# Nanobody recognition of a helical surface on a DUF222 protein

A surface that mixes hydrocarbon with charge poses a double problem: a binder must cover nonpolar groups without stranding charged ones away from water. The helical site examined here, on a DUF222 domain-containing protein from Mycobacterium sp. URHB0044, is such a surface. All structures and binding effects described came from computational prediction, not experiment.

Target sequence: MFDGSECELIEVMGEATRDESTATAQRLLAVGRLYARRAVELAQWNTWRTDVTAEVAAEVSAAQNVSHARAVGQINYGRTLCERLPMVATVFLRGTIDFRMVSTIIA

Starting nanobody: QVQLVESGGGLVQVGGSLRLSCVVSGSNFIFSSAGWYRQAPGKRREMVADINPFDVTKYAGSVKGRFTISRDNAKKTSYLQMNNVKPEDTGVYYCRLDLRYDYWGQGTQVTVSS

Predicted complex (target, then binder):
Amino acid sequence: MFDGSECELIEVMGEATRDESTATAQRLLAVGRLYARRAVELAQWNTWRTDVTAEVAAEVSAAQNVSHARAVGQINYGRTLCERLPMVATVFLRGTIDFRMVSTIIA
Amino acid sequence: QVQLVESGGGLVQVGGSLRLSCVVSGSNFIFSSAGWYRQAPGKRREMVADINPFDVTKYAGSVKGRFTISRDNAKKTSYLQMNNVKPEDTGVYYCRLDLRYDYWGQGTQVTVSS
């Protein structure tokens, strides 16, 4: 027997949708901030031939158990949100827009 | 469970300084907006200062130039530096953490005396 009314189910799905969007924002922004940190660190070591994206993608892939290609994709979105679109990132963090809307804005 | 613990309140003389701290546990502090609000007796709670995850700050007009909000993500702490305090700054100061949900501390009393 379900313990919720139909109103409670509608509320649960709405909150879960916002939570999913917020979590996606956090994940992508964390990736973007990691990239920014590594870019500064590698520049300090004068490693001209080190690919910052490749280094961060390996870390992201290991942390999230995702492919290298997917990690690179996350880096691209995370960097754009952090570096160019902080106002969009703020709205995304609140869960009021989803990833599809964000991807459309970035495209 | 999210908990917000304010400290640093107390008695301060007009023109003096005080630093409030808000330590956050159990929550994603890094991507939350952190804020300070205050309430004097018989008045509504008002925003004093806010700092978003990108370090963009916002201040009430009555405190601009005198108060500074800052955050330390490693310590999960927000700070309100109160300089050149005035009698109208007296009240209970509440820290706020805002992401998906609003979280509030229990408040710390600030009393400005002459």

Both chains are numbered sequentially, without an antibody numbering scheme. Each design was compared with the baseline, the best design up to that point, and mutations always refer to the nanobody.

## The three binding loops

The N28Q substitution in CDR1 reduced predicted affinity. Asn28 had only grazed the target's Gln26, whereas the longer glutamine hydrogen-bonded to it. However, CDR3 lost contacts with the target's Leu93 and Thr22, which may have outweighed the new bond.

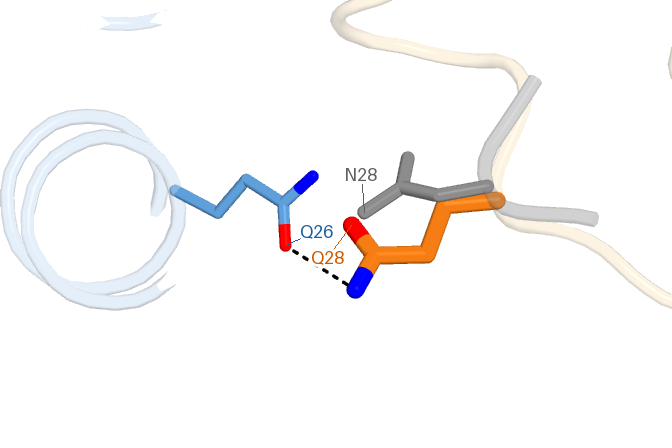
N28Q beside Gln26, with the old side chain gray, the new one orange and target residues blue. Dashes in these pictures mark polar contacts in a single prediction; the discussion ignores those that don't recur across predictions.

The F54L variant showed greatly reduced binding in the model. Phe54 of CDR2 had rested against the target's Leu29, Pro86 and Ala89, and with leucine the nanobody could not be placed reliably. The broad ring probably covered this nonpolar patch better than a branched chain could.

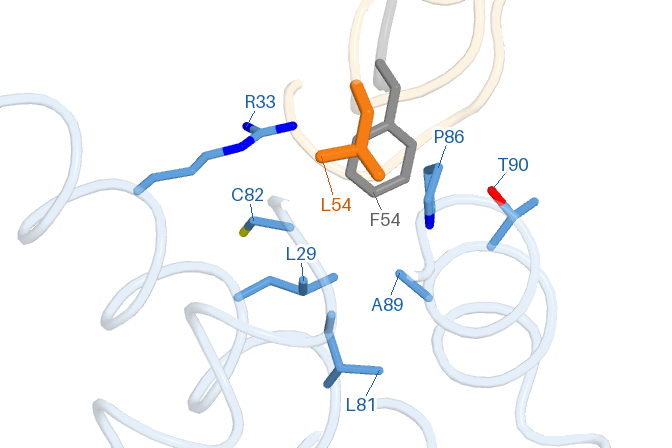
F54L with target residues including Leu29, Pro86 and Ala89.

In a word, the prediction for D98R was neutral. This CDR3 mutation replaced a salt bridge to the target's Arg94 with two neighboring positive charges. Tolerance of that reversal suggested that the bridge contributed little, and the starting sequence remained the baseline.

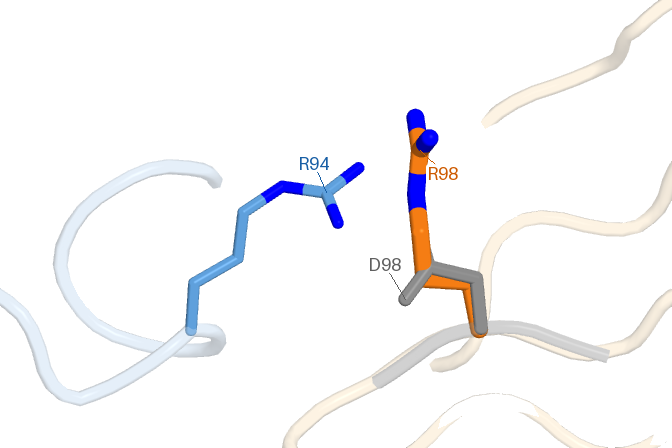
D98R beside the target's Arg94.

With R100E, the baseline was expected to remain by far the better binder. Arg100 of CDR3 had formed salt bridges with the target's Glu15 and Asp19, hydrogen-bonded to the Glu15 backbone, and lain against Thr22 and the like-charged Arg18. Glutamate gave no dependable model of the complex, plausibly because it confronted acids with another acid.

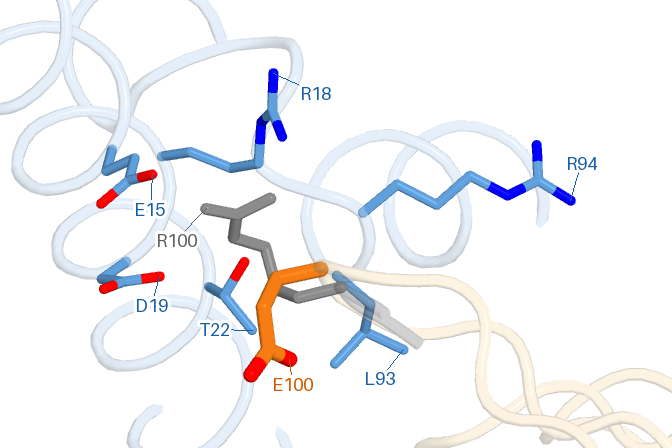
R100E with target residues including Glu15, Arg18 and Asp19.

## CDR2 beside the target's Arg33

Engineered into the baseline, P53V loosened predicted binding. Valine kept proline's backbone hydrogen bond to the target's Arg33 and reached Leu93, while the nanobody's Ile30 gained a backbone bond to Arg33. Yet Phe54 lost the target's Leu29 and Leu99 lost Thr22, suggesting that the gains came at the cost of fit elsewhere.

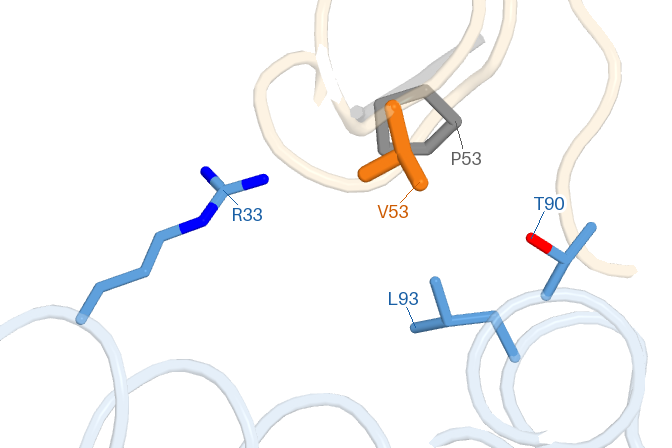
P53V with the target's Arg33, Thr90 and Leu93.

The P53W variant's modelled grip was tighter than before, and it became the baseline. Tryptophan retained the backbone bond, spread across the target's Leu29, Arg33, Pro86, Ala89 and Leu93, and hydrogen-bonded to Thr90. Phe54 gave up Leu29 and Ala89. The indole, a large nonpolar surface carrying a hydrogen-bond donor, appeared well suited to a greasy patch bordered by a hydroxyl.

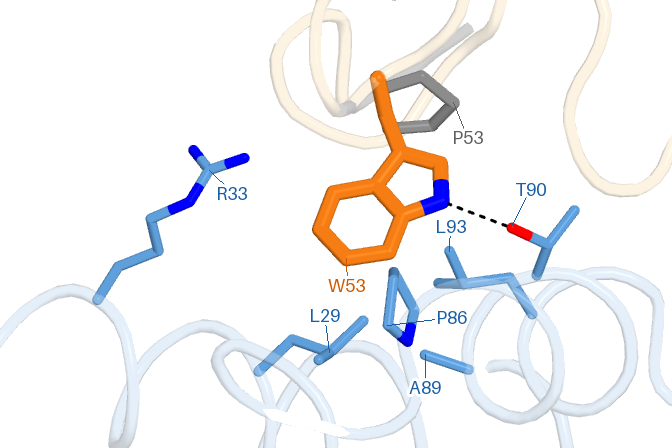
P53W with the target's Leu29, Arg33, Pro86, Ala89, Thr90 and Leu93.

## CDR3 and the neighboring loops

The D98S substitution enhanced predicted affinity and was carried forward. In the tryptophan-bearing baseline, Asp98 no longer touched the target consistently, and neither did serine. The contacts therefore did not explain the gain.

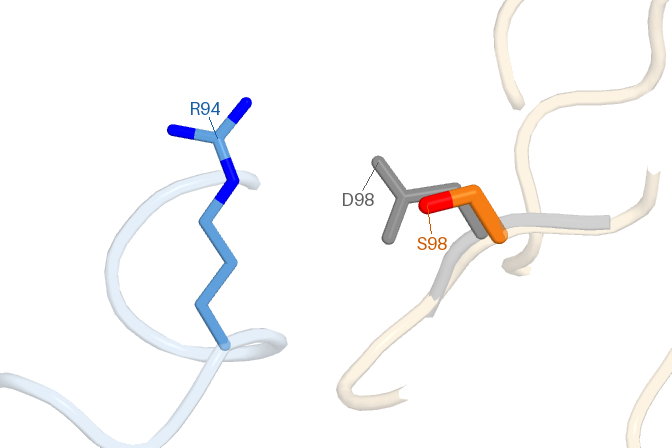
D98S near the target's Arg94.

The W53F+D55G variant showed much weaker computed binding. Phenylalanine kept the target's Leu29, Arg33 and Leu93 but lost Pro86, Ala89 and the Thr90 hydrogen bond. The nanobody's Phe54 regained Ala89, while Phe31 lost Arg33. Position 55 made no lasting contact either way, but glycine may have loosened CDR2, so the smaller ring could not take sole blame.

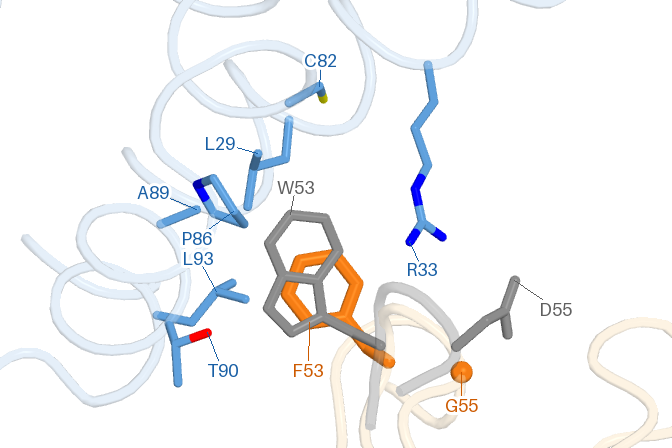
W53F+D55G with target residues including Pro86, Ala89 and Thr90.

The predicted verdict on N28Q+L99S was favorable, and both mutations joined the baseline. Gln28 lay against the target's Gln26, as Asn28 now did. Leu99 had contacted the target's Thr22 and Leu93, whereas serine merely brushed Leu93 and Arg94, and the nanobody's Tyr101 switched its hydrogen bond from Glu15 to Asp19. A smaller residue may have let CDR3 settle differently, but neither mutation was isolated in this background.

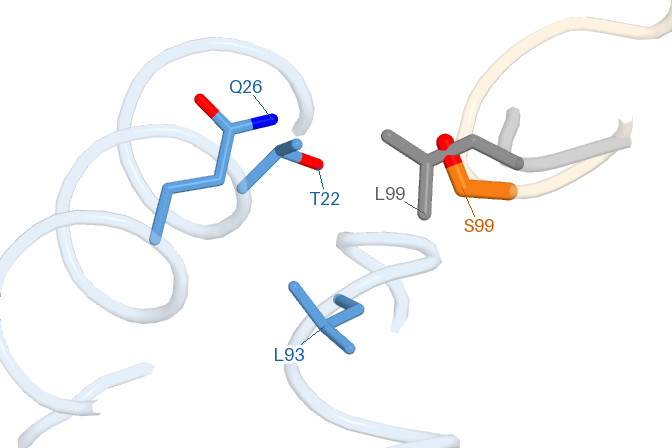
L99S with the target's Thr22, Gln26 and Leu93.

Against W53V+F54M, the baseline was predicted to bind far better. Of tryptophan's partners on the target, valine kept only Leu93, while methionine retained Pro86 and added Cys82. The nanobody's Ile30 gained a backbone bond to Arg33, but Phe31 lost that residue and Arg100 lost its Glu15 salt bridge. Removing both rings apparently disturbed the interface well beyond CDR2.

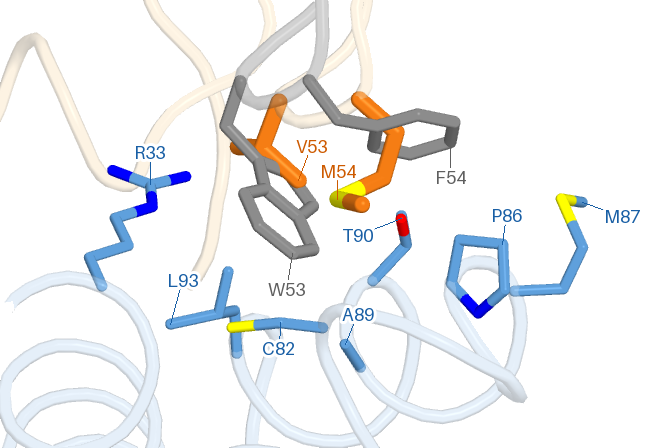
W53V+F54M with target residues including Cys82, Pro86 and Leu93.

## The acidic patch and the nonpolar face

Introducing R100W sharply loosened modelled binding. Arg100 had bridged the target's Glu15 and Asp19 while lying along Arg18, Thr22 and Arg94. The tryptophan variant had no trustworthy binding position, suggesting that bulk could not substitute for a flexible, positively charged chain.

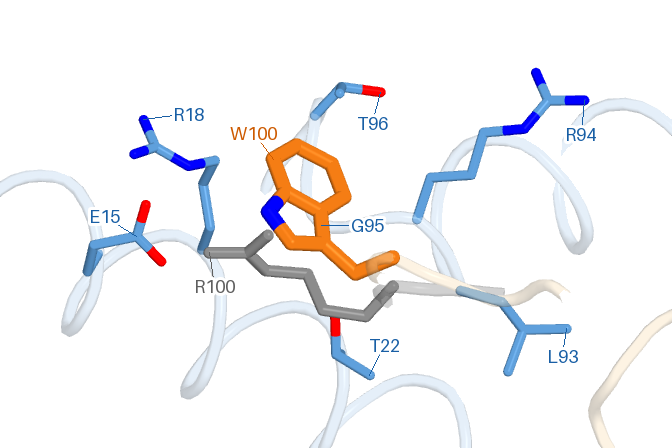
R100W laid onto the baseline's pose, with target residues including Glu15, Arg18 and Arg94.

The F31H variant's predicted grip was far looser. Phe31 of CDR1 had nestled among the target's Gln26, Leu29, Ala30, Arg33 and Leu93, and histidine left the docking uncertain. Its smaller, more polar ring was probably a poor match for this largely hydrocarbon setting.

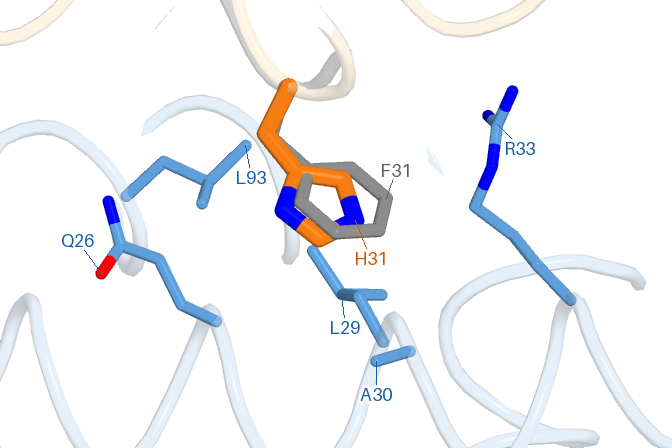
F31H with the target's Gln26, Leu29, Ala30, Arg33 and Leu93.

The F54I substitution reduced computed affinity. Both residues touched the target's Pro86, so the identity of the partner did not account for the decline. As with leucine, a branched chain may have fitted less well than a flat ring against proline.

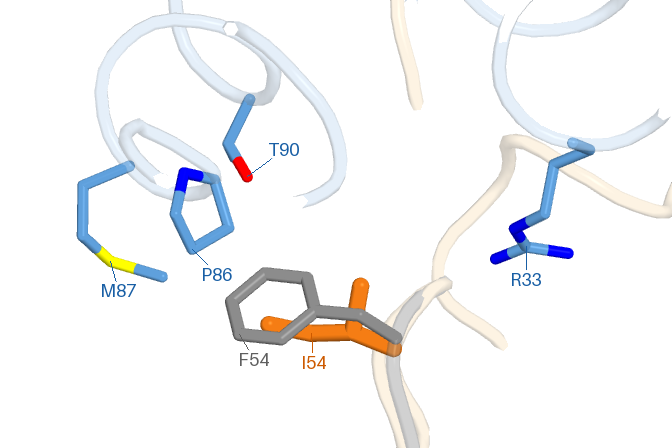
F54I with the target's Arg33, Pro86, Met87 and Thr90.

The I30W+R100D variant showed greatly reduced predicted binding. Ile30 of CDR1 had only skimmed the target's Arg33, and the double mutant could not be docked with confidence. Aspartate facing the target's Glu15 and Asp19 was a likely cause, given the glutamate result, leaving the effect of Trp30 unknown.

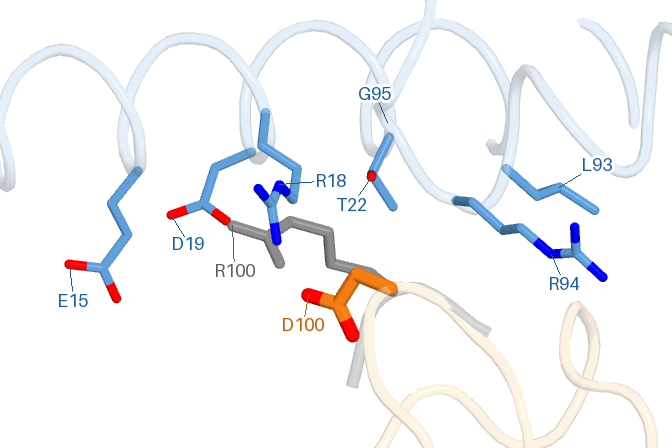
R100D with target residues including Glu15, Arg18 and Asp19.

Put briefly, F31W+R100H was predicted to be much worse. Trp31 kept all of phenylalanine's partners. His100 hydrogen-bonded to the target's Asp19 and touched Thr22 and Arg94, but the salt bridges vanished, as did the bond from the nanobody's Tyr101 to Asp19. These losses pointed toward the mostly uncharged histidine, without clearing tryptophan.

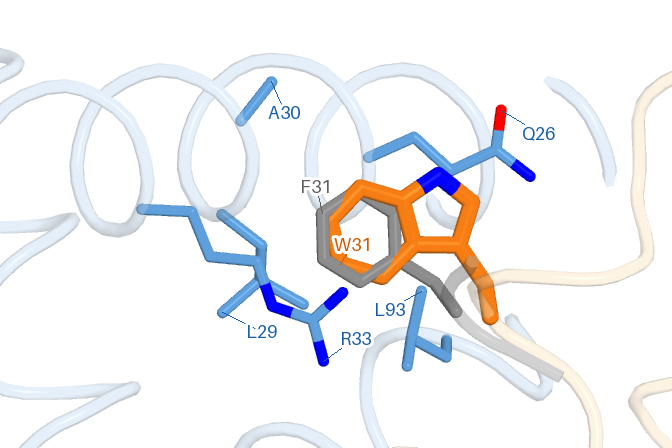
F31W with the target's Gln26, Leu29, Ala30, Arg33 and Leu93.

With W53T, the baseline was again expected to be the better binder. Threonine kept the backbone bond to the target's Arg33 and added a further hydrogen bond to it, and the nanobody's Phe54 recovered Ala89. This seemingly could not repay the loss of the indole's broad nonpolar coverage and its bond to Thr90.

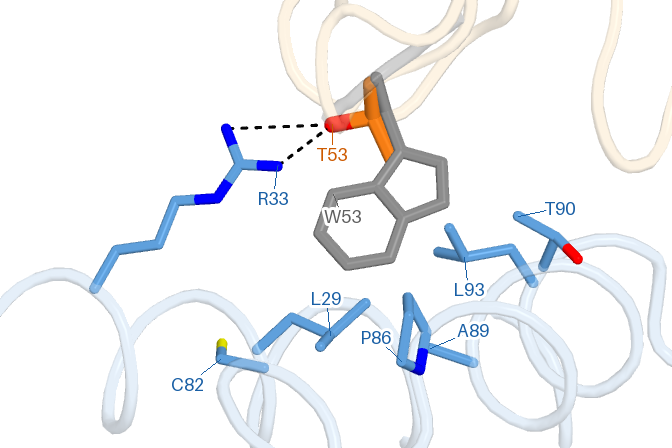
W53T with target residues including Leu29, Arg33 and Thr90.

Built into the baseline, R100L greatly weakened modelled binding. Leucine still lay against the target's Arg18, Thr22 and Arg94, and touched Asp19, but could form no salt bridges. Occupying the site was apparently insufficient without the charge, even with the repulsion from Arg18 removed.

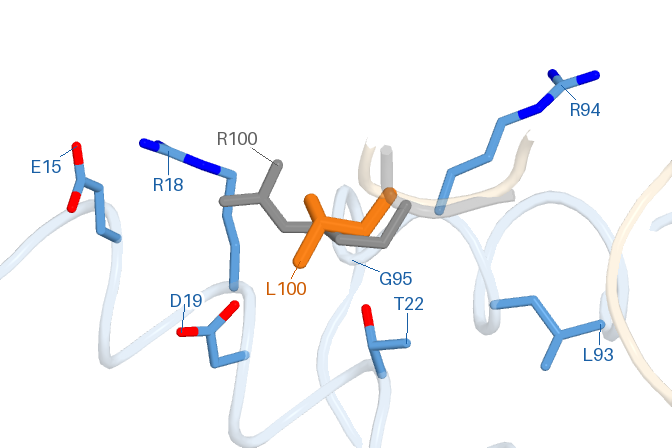
R100L with target residues including Glu15, Asp19 and Thr22.

The F31M+Y101R variant's computed grip was much looser. Methionine kept phenylalanine's partners except the target's Arg33, which also lost contact with the nanobody's Trp53 while gaining Ile30. In CDR3, Arg101 replaced tyrosine's hydrogen bond to Asp19 with salt bridges to the target's Glu15 and Asp19. Extra charge pairing thus did not ensure improvement, although the two effects could not be separated.

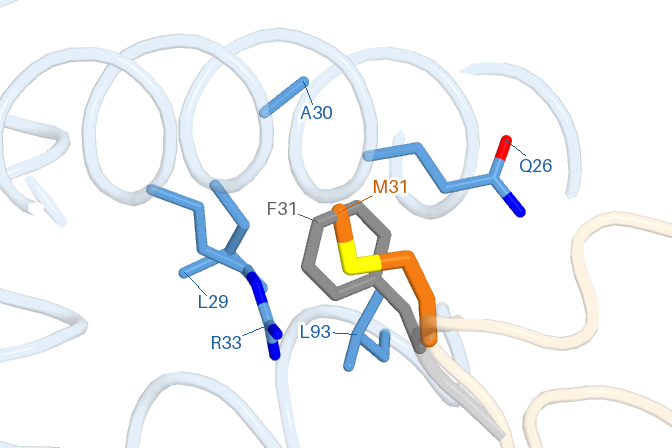
F31M with the target's Gln26, Leu29, Ala30, Arg33 and Leu93.

## What the target's surface favors

The best design overall carried N28Q+P53W+D98S+L99S. It was predicted to bind far better than the starting nanobody, with a confidently modelled interface.

Final nanobody: QVQLVESGGGLVQVGGSLRLSCVVSGSQFIFSSAGWYRQAPGKRREMVADINWFDVTKYAGSVKGRFTISRDNAKKTSYLQMNNVKPEDTGVYYCRLSSRYDYWGQGTQVTVSS

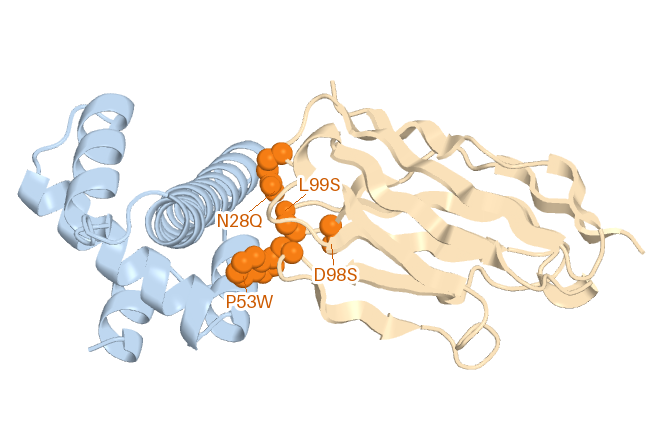
The final complex, with the target pale blue, the nanobody pale orange and side chains differing from the start as orange spheres.

The predictions favored aromatic coverage of the target's nonpolar face: Phe31 against Leu29, Ala30 and Leu93, Trp53 spanning Leu29 to Ala89 and bonding to Thr90, and Phe54 on Pro86. At the acidic patch they favored Arg100, paired with the target's Glu15 and Asp19, with Tyr101 bonding to Asp19 alongside. Small serines suited nanobody positions 98 and 99, although the latter was tested only together with Gln28, and no salt bridge to the target's Arg94 appeared necessary.

The changes to avoid, by the same predictions, were acidic or uncharged residues at nanobody position 100, histidine at 31, small side chains at 53 and branched aliphatic ones at 54. Added hydrogen bonds or salt bridges were a poor guide when these central contacts were disturbed.